# Side-chain changes in a minibinder against DinB

The target is the damage-inducible protein DinB from Chloroflexota, and the sequence used here may represent one domain of it.

Target sequence: MEPQPETTLVELIRYNNWANRQVFTACLELTPDQLAASAPGAYGSIHRTLGHITAAEADYVGRITGDGPQPPFRWEDGPAVADIAAFAELVAEALLDVVQRISPTELVHEQENGQFIDYQARHLFMQAINHGIEHRTNVTTILNSLGLPTPEVDGWGYLFSHPDRFALKEGSL

Starting binder, 69 residues: SREAEELADAFLAEFRAKVQGDDFVGAAYTLSDFFKEEPEIAYSYSVQKHVFPLLRELRQRFLDRFGLN

Backbone model:
């Protein structure tokens, strides 16, 4: 009996984790001036944007589970990209674990200043994917504008990096 | 190390040849297998900076071939 393929939602989280790793790898050896680079419409510098991706995903896990991953540093201290990348790997593991364990219809309960709002956890998984695409695109745009090696982090890049996950094969005539 | 550099050079030469020959499936498995077999070498920036443009080229050649632009 063949194993069931993973759900599209789980596969999207695996994609998101891979894409984040590609972008962090491209940024690990950037100079301070390159890390400070920005572009019109971007969230901020490359450095700030990498932190923003990682912090947001950690926050989404925490909102779903009540116990999100915590960095071994303070964001206000301007952590090195390598330290953010190491934390991003822990966040990636947590995000993948939660998407596999938690029903996507599980409610997230938000409470702030006497307001109570519920929504399904699947929204935060969708938000992680959308948020990641938006901010990684800002980073890759800046890397391209600087003439630096830039990762290909769309779905086709994922396919060619993980051909067995999609049974990529030569077809029969 | 020297051994690591030789493994990376061999991988890159094989991957490049398959991309340039439009061996899409062969290129993809060459790439994926190297990551599985030699993860410490494959994930390094020194290797990845050469993979990034080749993967971009592989993608574009595939899209052009099959009208998926």
């Amino acid at each position: 009996m063949e194993p069931q393929p993973e759900t599209t939602l789980v596969e999207l989280i695996r994609y998101n984790n891979w894409a984040n790793r590609q972008v962090f790898t491209a940024c690990l050896e950037l100079t301070p001036d390159q890390l400070a680079a920005s572009a019109p419409g971007a969230y901020g510098s490359i450095h700030r944007t990498l932190g923003h991706i990682t912090a947001a995903e950690a926050d989404y896990v925490g909102r779903i589970t009540g116990d999100g991953p915590q960095p071994p540093f303070r964001w206000e201290d301007g952590p090195a990209v390598a330290d953010i990348a190491a934390f991003a790997e822990l966040v990636a593991e947590a995000l993948l674990d939660v998407v596999q364990r938690i029903s996507p219809t599980e409610l997230v309960h938000e409470q702030e200043n006497g307001q109570f709002i519920d929504y399904q956890a699947r929204h935060l998984f969708m938000q992680a994917i959308n948020h990641g695409i938006e901010h990684r695109t800002n980073v890759t745009t800046i890397l391209n504008s600087l003439g630096l090696p830039t990762p290909e982090v769309d779905g086709w890049g994922y396919l060619f990096s993980h051909p067995d996950r999609f049974a990529l094969k030569e077809g029969s005539l | 190390s020297r051994e690591a550099e030789e493994l990376a050079d061999a991988f890159l030469a094989e991957f490049r040849a398959k991309v340039q020959g439009d061996d899409f499936v062969g290129a993809a498995y060459t790439l994926s297998d190297f990551f599985k077999e030699e993860p410490e070498i494959a994930y390094s920036y020194s290797v990845q900076k050469h993979v990034f443009p080749l993967l971009r080229e592989l993608r574009q050649r595939f899209l052009d071939r099959f009208g998926l632009n």

The site on the target spans helices and loops. Trp156 and Phe160 offer aromatic surface, while Thr25, Ala26, Pro149, Pro151 and Pro163 provide smaller, largely nonpolar footholds. Among them lie the acidic residues Glu152, Asp154, Asp164 and Glu170. The binder meets this surface mainly with its second and fourth helices.

All structures and binding effects described here are computed, and none is measured. Each mutant is made from the best design so far, called the baseline, and compared with it.

## 1. Arg59 to Lys

The prediction for Arg59 to Lys is that binding goes up. In binder helix 4, Arg59 forms salt bridges with the target's Glu152 and Asp154 and lies against both of them and Trp156. Lysine keeps the two bridges and the Trp156 contact, with less packing against the acids.

Its compact charged tip may fit the acidic pair more comfortably than arginine's broad guanidinium group, although the contacts alone do not establish this. Lys59 joins the baseline.

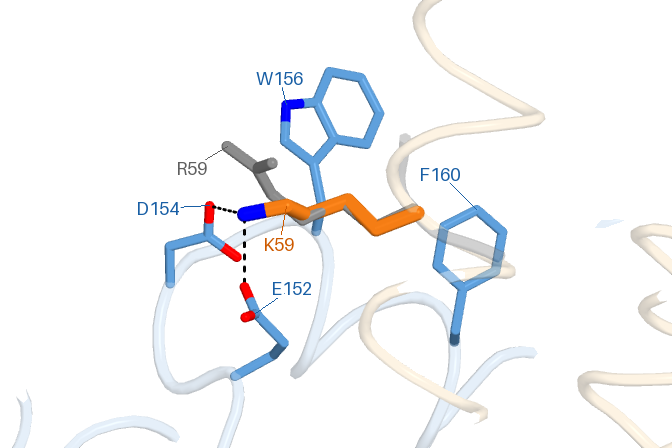
Binder Arg59 to Lys, with the old side chain in gray, the new one in orange, and target Glu152, Asp154, Trp156 and Phe160 in blue. Throughout, dashed lines are the polar contacts of just the one model drawn; the text follows the consensus of the predictions, so the two can differ.

## 2. Leu55 to Phe

The Leu55 to Phe mutant's predicted affinity is lower than the baseline's. Leu55, in binder helix 4, rests against the target's Glu152 and Phe160. With phenylalanine there, the binder cannot be placed reliably, so its new contacts are unknown.

Both side chains are hydrophobic, which suggests a problem of shape: a rigid ring may not fit where leucine does. The baseline keeps Leu55.

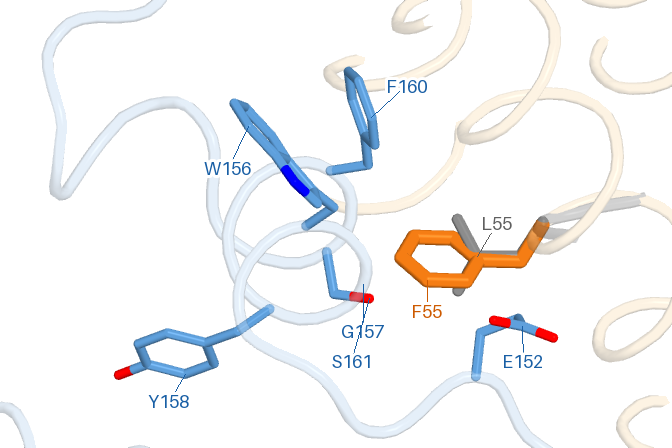
Binder Leu55 to Phe, laid onto the earlier design's pose, with target Glu152, Trp156, Gly157 and Phe160.

## 3. Leu58 to Lys

Computed binding after Leu58 to Lys is weaker. The leucine extends from binder helix 4 onto the ring of target Phe160, and the mutant has no dependable bound arrangement to compare with it.

A likely cost is bringing a charged amine onto a nonpolar surface, where it gives up water without gaining a partner. Leu58 stays.

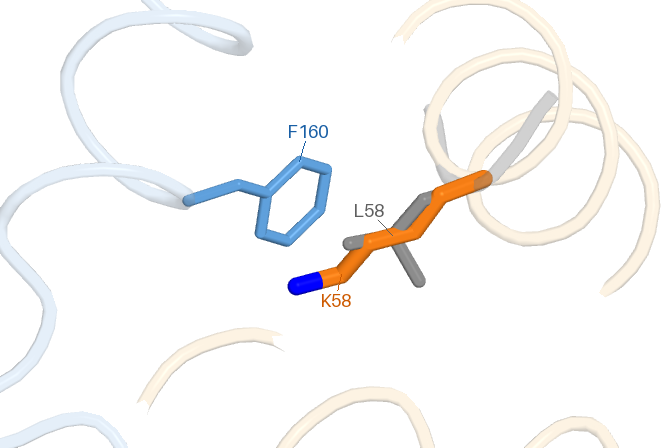
Binder Leu58 to Lys beside target Phe160.

## 4. Phe35 to Leu and Phe52 to Val

With Phe35 to Leu and Phe52 to Val on the binder, predicted binding falls far below the baseline. Phe35, in helix 2, only grazes target Gln22. Phe52, in helix 4, covers the target's Ala26, Pro149, Thr150 and Pro151. How the double mutant would sit is uncertain.

Valine is probably too short to span that patch, and it is less suited to a helix. The changes arrive together, however, so neither can take the blame alone. Both are dropped.

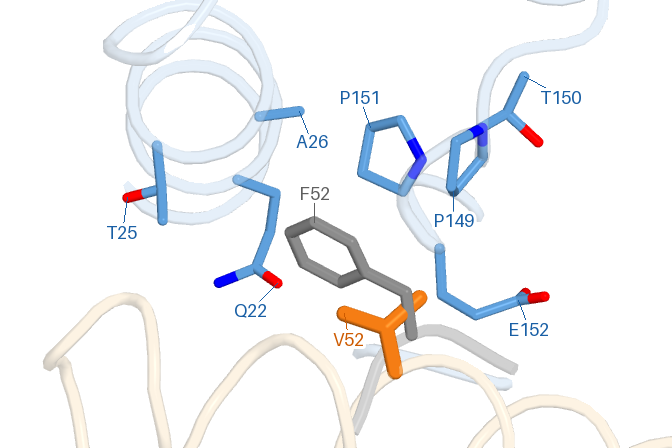
Binder Phe52 to Val among target Ala26, Pro149, Thr150 and Pro151.

## 5. Ser32 to Ala and Lys59 to Tyr

The combination of Ser32 to Ala and Lys59 to Tyr is predicted to be strongly affinity-lowering. In the baseline, Ser32 of helix 2 touches target Pro163, while Lys59 pairs with target Glu152 and Asp154. No trustworthy complex emerges for the mutant.

Tyrosine is bulky and neutral and cannot replace those salt bridges. That is a plausible cause, though this mutant does not separate it from the alanine's effect. Neither change is kept.

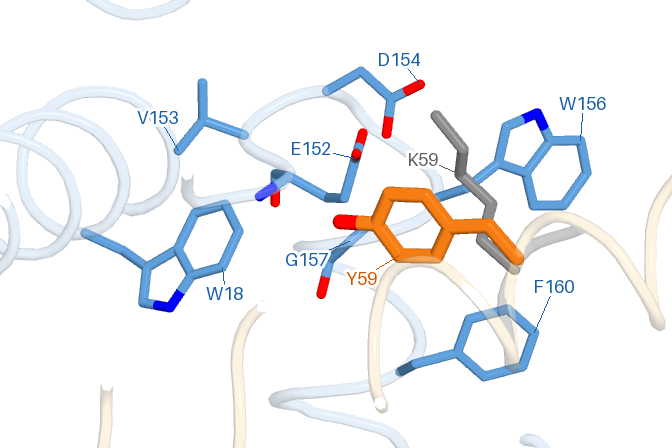
Binder Lys59 to Tyr with target Glu152, Asp154, Trp156 and Phe160.

## 6. Phe35 to Asn

Modeling suggests that, with Phe35 to Asn, the binder gains affinity. The helix 2 phenylalanine makes only glancing contact with target Gln22, and the asparagine makes no lasting contact with the target at all.

The contacts therefore do not explain the gain. One possibility is that a small polar group suits this edge of the interface better than a large hydrophobic ring with little to cover. Asn35 is carried forward with Lys59.

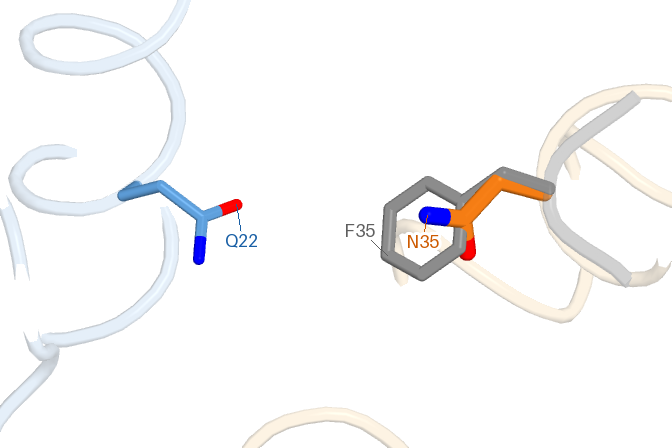
Binder Phe35 to Asn near target Gln22.

## 7. Arg56 to Pro

For Arg56 to Pro, the prediction is that binding goes sharply down. Binder Arg56 lies along target Glu152 and forms a salt bridge with it. Proline still touches that glutamate but offers it no polar partner.

Proline also lacks the backbone NH needed for helical hydrogen bonding, so it may strain helix 4, which carries much of the interface. The baseline retains Arg56.

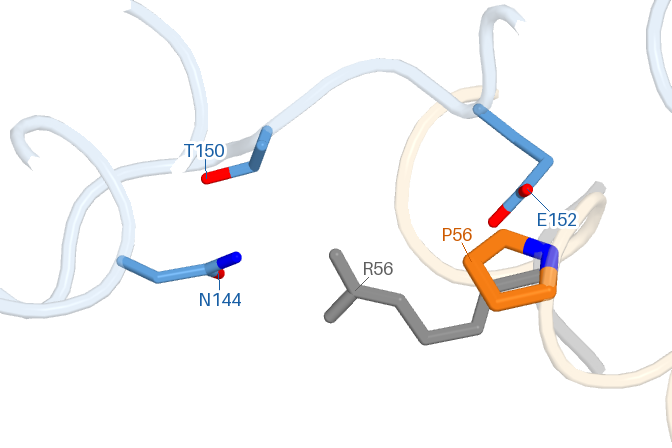
Binder Arg56 to Pro with target Asn144, Thr150 and Glu152.

## 8. Phe52 to Leu and Leu55 to Tyr

The mutant carrying Phe52 to Leu and Leu55 to Tyr has a much lower computed affinity than the baseline. These positions sit a turn apart in binder helix 4, where Phe52 meets target Ala26 and the Pro149 to Pro151 loop, and Leu55 meets target Glu152 and Phe160. The mutant's placement is unresolved.

The result echoes mutants 2 and 4: a ring at 55 may crowd the interface, and a smaller residue at 52 may underfill it. Their shares cannot be separated, and both changes are left behind.

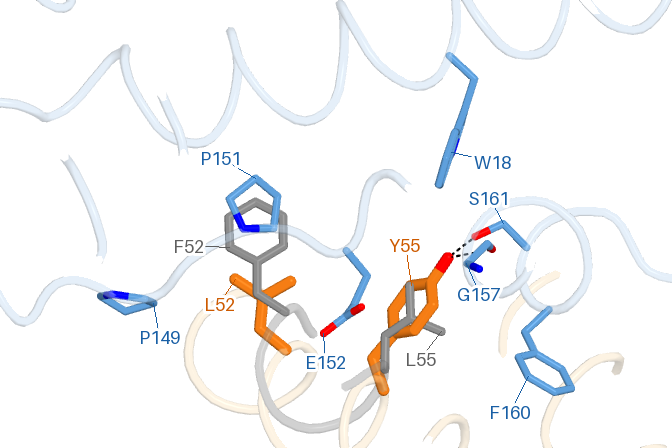
Binder Leu55 to Tyr and Phe52 to Leu with target Pro149, Pro151, Glu152 and Phe160.

## 9. Phe52 to Trp

Binding after Phe52 to Trp is predicted to be stronger. Tryptophan preserves the contacts with target Ala26, Pro149, Thr150 and Pro151, extends to Thr25, and adds a hydrogen bond to Gln22. Its larger ring system and indole NH seem well matched to a broad patch with a polar rim.

Elsewhere, binder Tyr43 loses contact with target Arg21, and binder Tyr45 with target Glu29, but the gains apparently outweigh these losses. Trp52 enters the baseline.

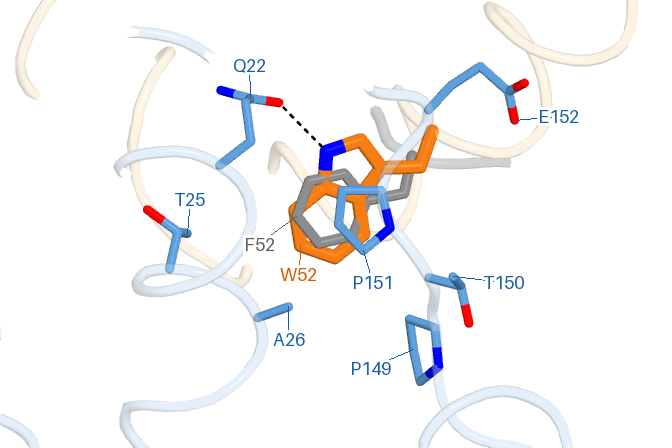
Binder Phe52 to Trp among target Gln22, Thr25, Ala26, Pro149, Thr150 and Pro151.

## 10. Arg56 to His

Arg56 to His on the binder leaves predicted binding about level with the baseline. Here the arginine has a salt bridge to target Glu152 and a hydrogen bond to the backbone of target Thr150. Histidine gives up both, but stays against Glu152 and hydrogen-bonds to it. Binder Tyr45 also regains its contact with target Glu29.

Set beside the proline result, this suggests that the salt bridge is replaceable if the new residue is polar and compatible with a helix. With no clear gain, Arg56 remains.

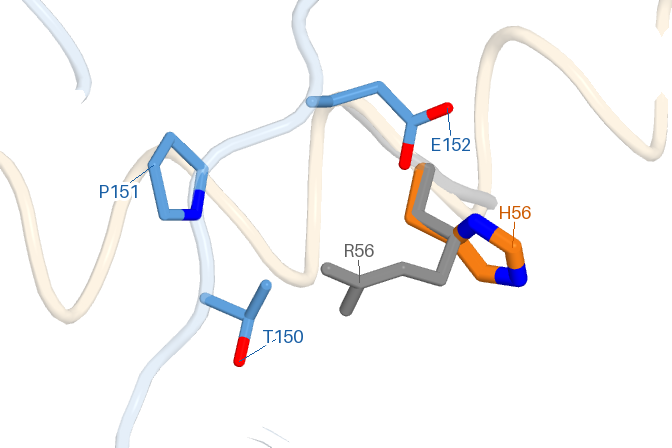
Binder Arg56 to His beside target Thr150, Pro151 and Glu152.

## 11. Lys59 to Asn

Lys59 to Asn is computed to be affinity-lowering. Asparagine still reaches the target's Glu152 and Asp154, but with neutral hydrogen bonds in place of lysine's salt bridges. It keeps the contact with target Trp156 and also touches Phe160.

Keeping the same partners is evidently not enough. Two neighboring carboxylates probably favor a full positive charge, a reading that also fits the tyrosine in mutant 5. Lys59 stays.

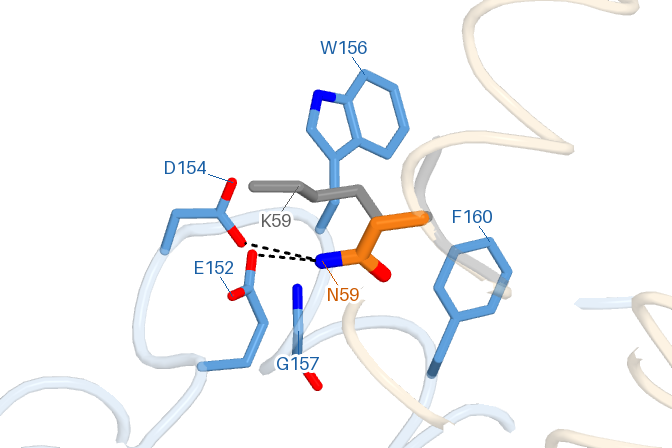
Binder Lys59 to Asn with target Glu152, Asp154, Trp156 and Phe160.

## 12. Ser32 to Ala

Modeling suggests that the binder roughly retains its affinity with Ser32 to Ala. Either small side chain sits against target Pro163, so the serine hydroxyl appears dispensable. Contact between binder Tyr45 and target Glu29 returns here too, without an evident benefit.

This points to Lys59 to Tyr as the main liability in mutant 5, although the baseline has changed since then. Ser32 is retained.

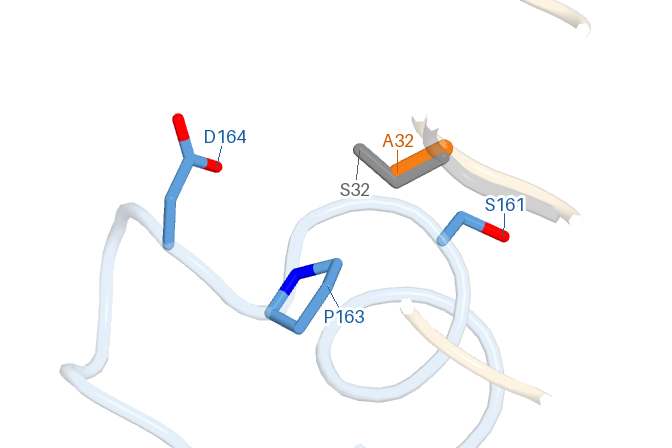
Binder Ser32 to Ala near target Ser161, Pro163 and Asp164.

## 13. Val25 to Tyr and Lys36 to His

The prediction for Val25 to Tyr with Lys36 to His is that binding goes down. Both lie in binder helix 2. Valine contacts the target's Lys169 and Glu170, whereas tyrosine contacts Leu168 and Lys169. Lysine's salt bridge to target Asp164 disappears, and histidine finds no consistent partner.

Binder Asp23 is also no longer close to target Glu170, which should ease a repulsion. The lost bridge, the altered loop contact or both may outweigh that relief. Neither change is adopted.

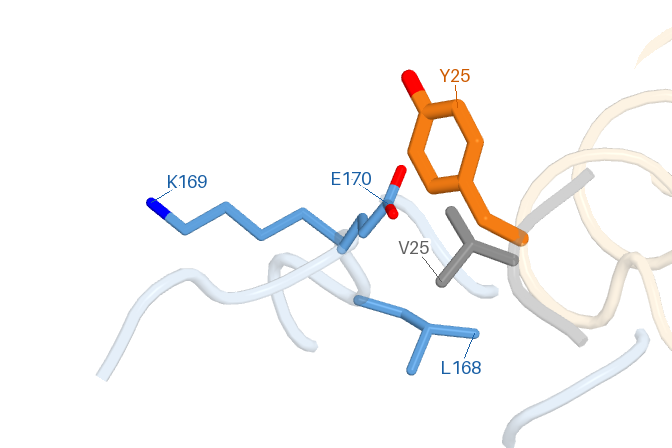
Binder Val25 to Tyr beside target Leu168, Lys169 and Glu170.

## 14. Lys49 to Trp

The Lys49 to Trp mutant's expected affinity is far lower than the baseline's. Both side chains reach from binder helix 4 to target Pro149. The mutant even gains a contact between binder Tyr45 and target Glu29, and a hydrogen bond from binder Arg56 to target Thr150.

These contacts do not account for so large a loss. Tryptophan's bulk may be awkward here, or the positive charge may matter near an acidic site. The baseline keeps Lys49.

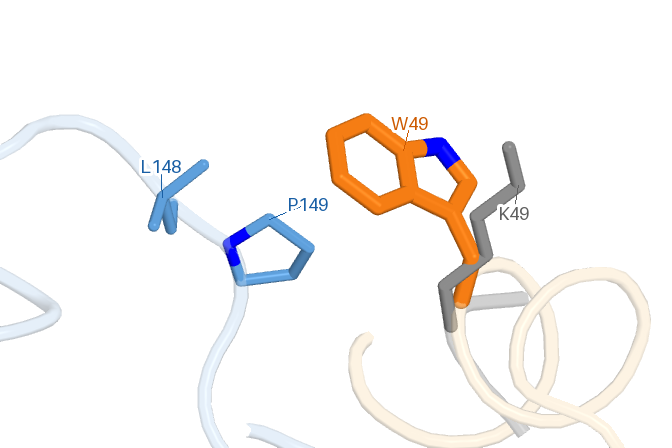
Binder Lys49 to Trp with target Leu148 and Pro149.

## 15. Tyr43 to Ala and Leu58 to Phe

Modeled binding after Tyr43 to Ala and Leu58 to Phe is stronger. Tyr43, in binder helix 3, only brushes target Gln22 and Thr25, and alanine keeps a faint contact with Thr25. At binder position 58, phenylalanine takes over leucine's contact with target Phe160.

Packing one ring against another could help, consistent with the nonpolar preference suggested by mutant 3. Removing a little-used tyrosine could also help, and no mutant tests either change alone. Both enter the baseline.

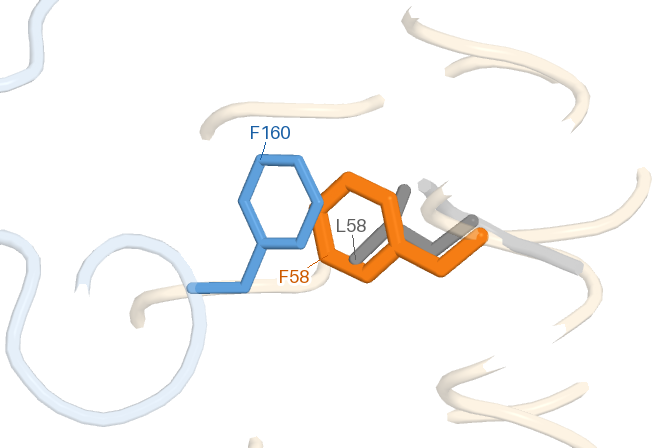
Binder Leu58 to Phe beside target Phe160.

## 16. Val25 to Tyr and Ser44 to Asn

With Val25 to Tyr and Ser44 to Asn on the binder, predicted binding is down from the baseline. Tyrosine keeps valine's contact with target Lys169 but loses Glu170. Ser44, in a binder loop, skims target Thr25, while asparagine has no persistent contact. Binder Asp23 again parts from the like-charged target Glu170.

Tyr25 now appears in two mutants with weaker predicted binding, which casts suspicion on it without isolating its effect. Val25 and Ser44 both stay.

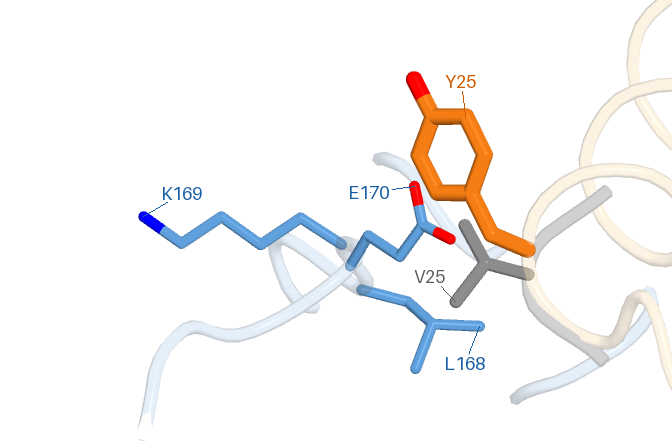
Binder Val25 to Tyr with the target loop residues Leu168, Lys169 and Glu170.

## What the target wants from a binder

The best design overall is mutant 15, which carries Phe35 to Asn, Tyr43 to Ala, Phe52 to Trp, Leu58 to Phe and Arg59 to Lys. Its interface is modeled with confidence, and it is predicted to bind far better than the starting design.

Final binder sequence: SREAEELADAFLAEFRAKVQGDDFVGAAYTLSDFNKEEPEIAASYSVQKHVWPLLREFKQRFLDRFGLN

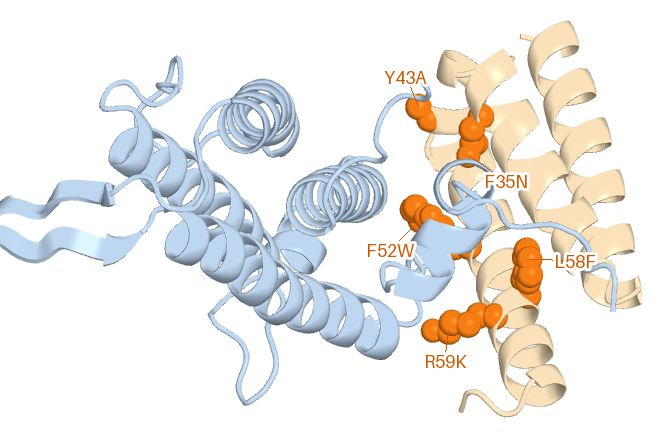
The whole final complex, with the target in pale blue, the binder in pale orange, and side chains that differ from the start as orange spheres.

The predictions favor an interface built chiefly on binder helix 4. Position 52 does best with tryptophan, which spans the target's Thr25, Ala26 and Pro149 to Pro151 loop and hydrogen-bonds to Gln22. Binder position 59 favors a positive charge, lysine ahead of arginine, facing target Glu152 and Asp154, while position 56 accepts arginine or histidine. Around target Phe160, the preference is for leucine at binder position 55 and a hydrophobic residue at 58. Binder Phe62, Leu63 and Leu68 cover target Trp156, though no mutant tests them.

Binder helix 2 supplies the other side of the interface. Val25 and the untested Ala28 and Tyr29 provide packing, serine or alanine at 32 fits against target Pro163, and binder Lys36 pairs with target Asp164. At the binder's margins, asparagine is favored over phenylalanine at 35, and position 43 appears not to need a ring.

On the binder, the predictions argue against proline at 56, an aromatic ring at 55, lysine at 58, a neutral residue at 59 and tryptophan at 49. With less certainty, since the evidence comes only from paired changes, they also disfavor shrinking position 52, placing tyrosine at 25 and giving up the charge at 36.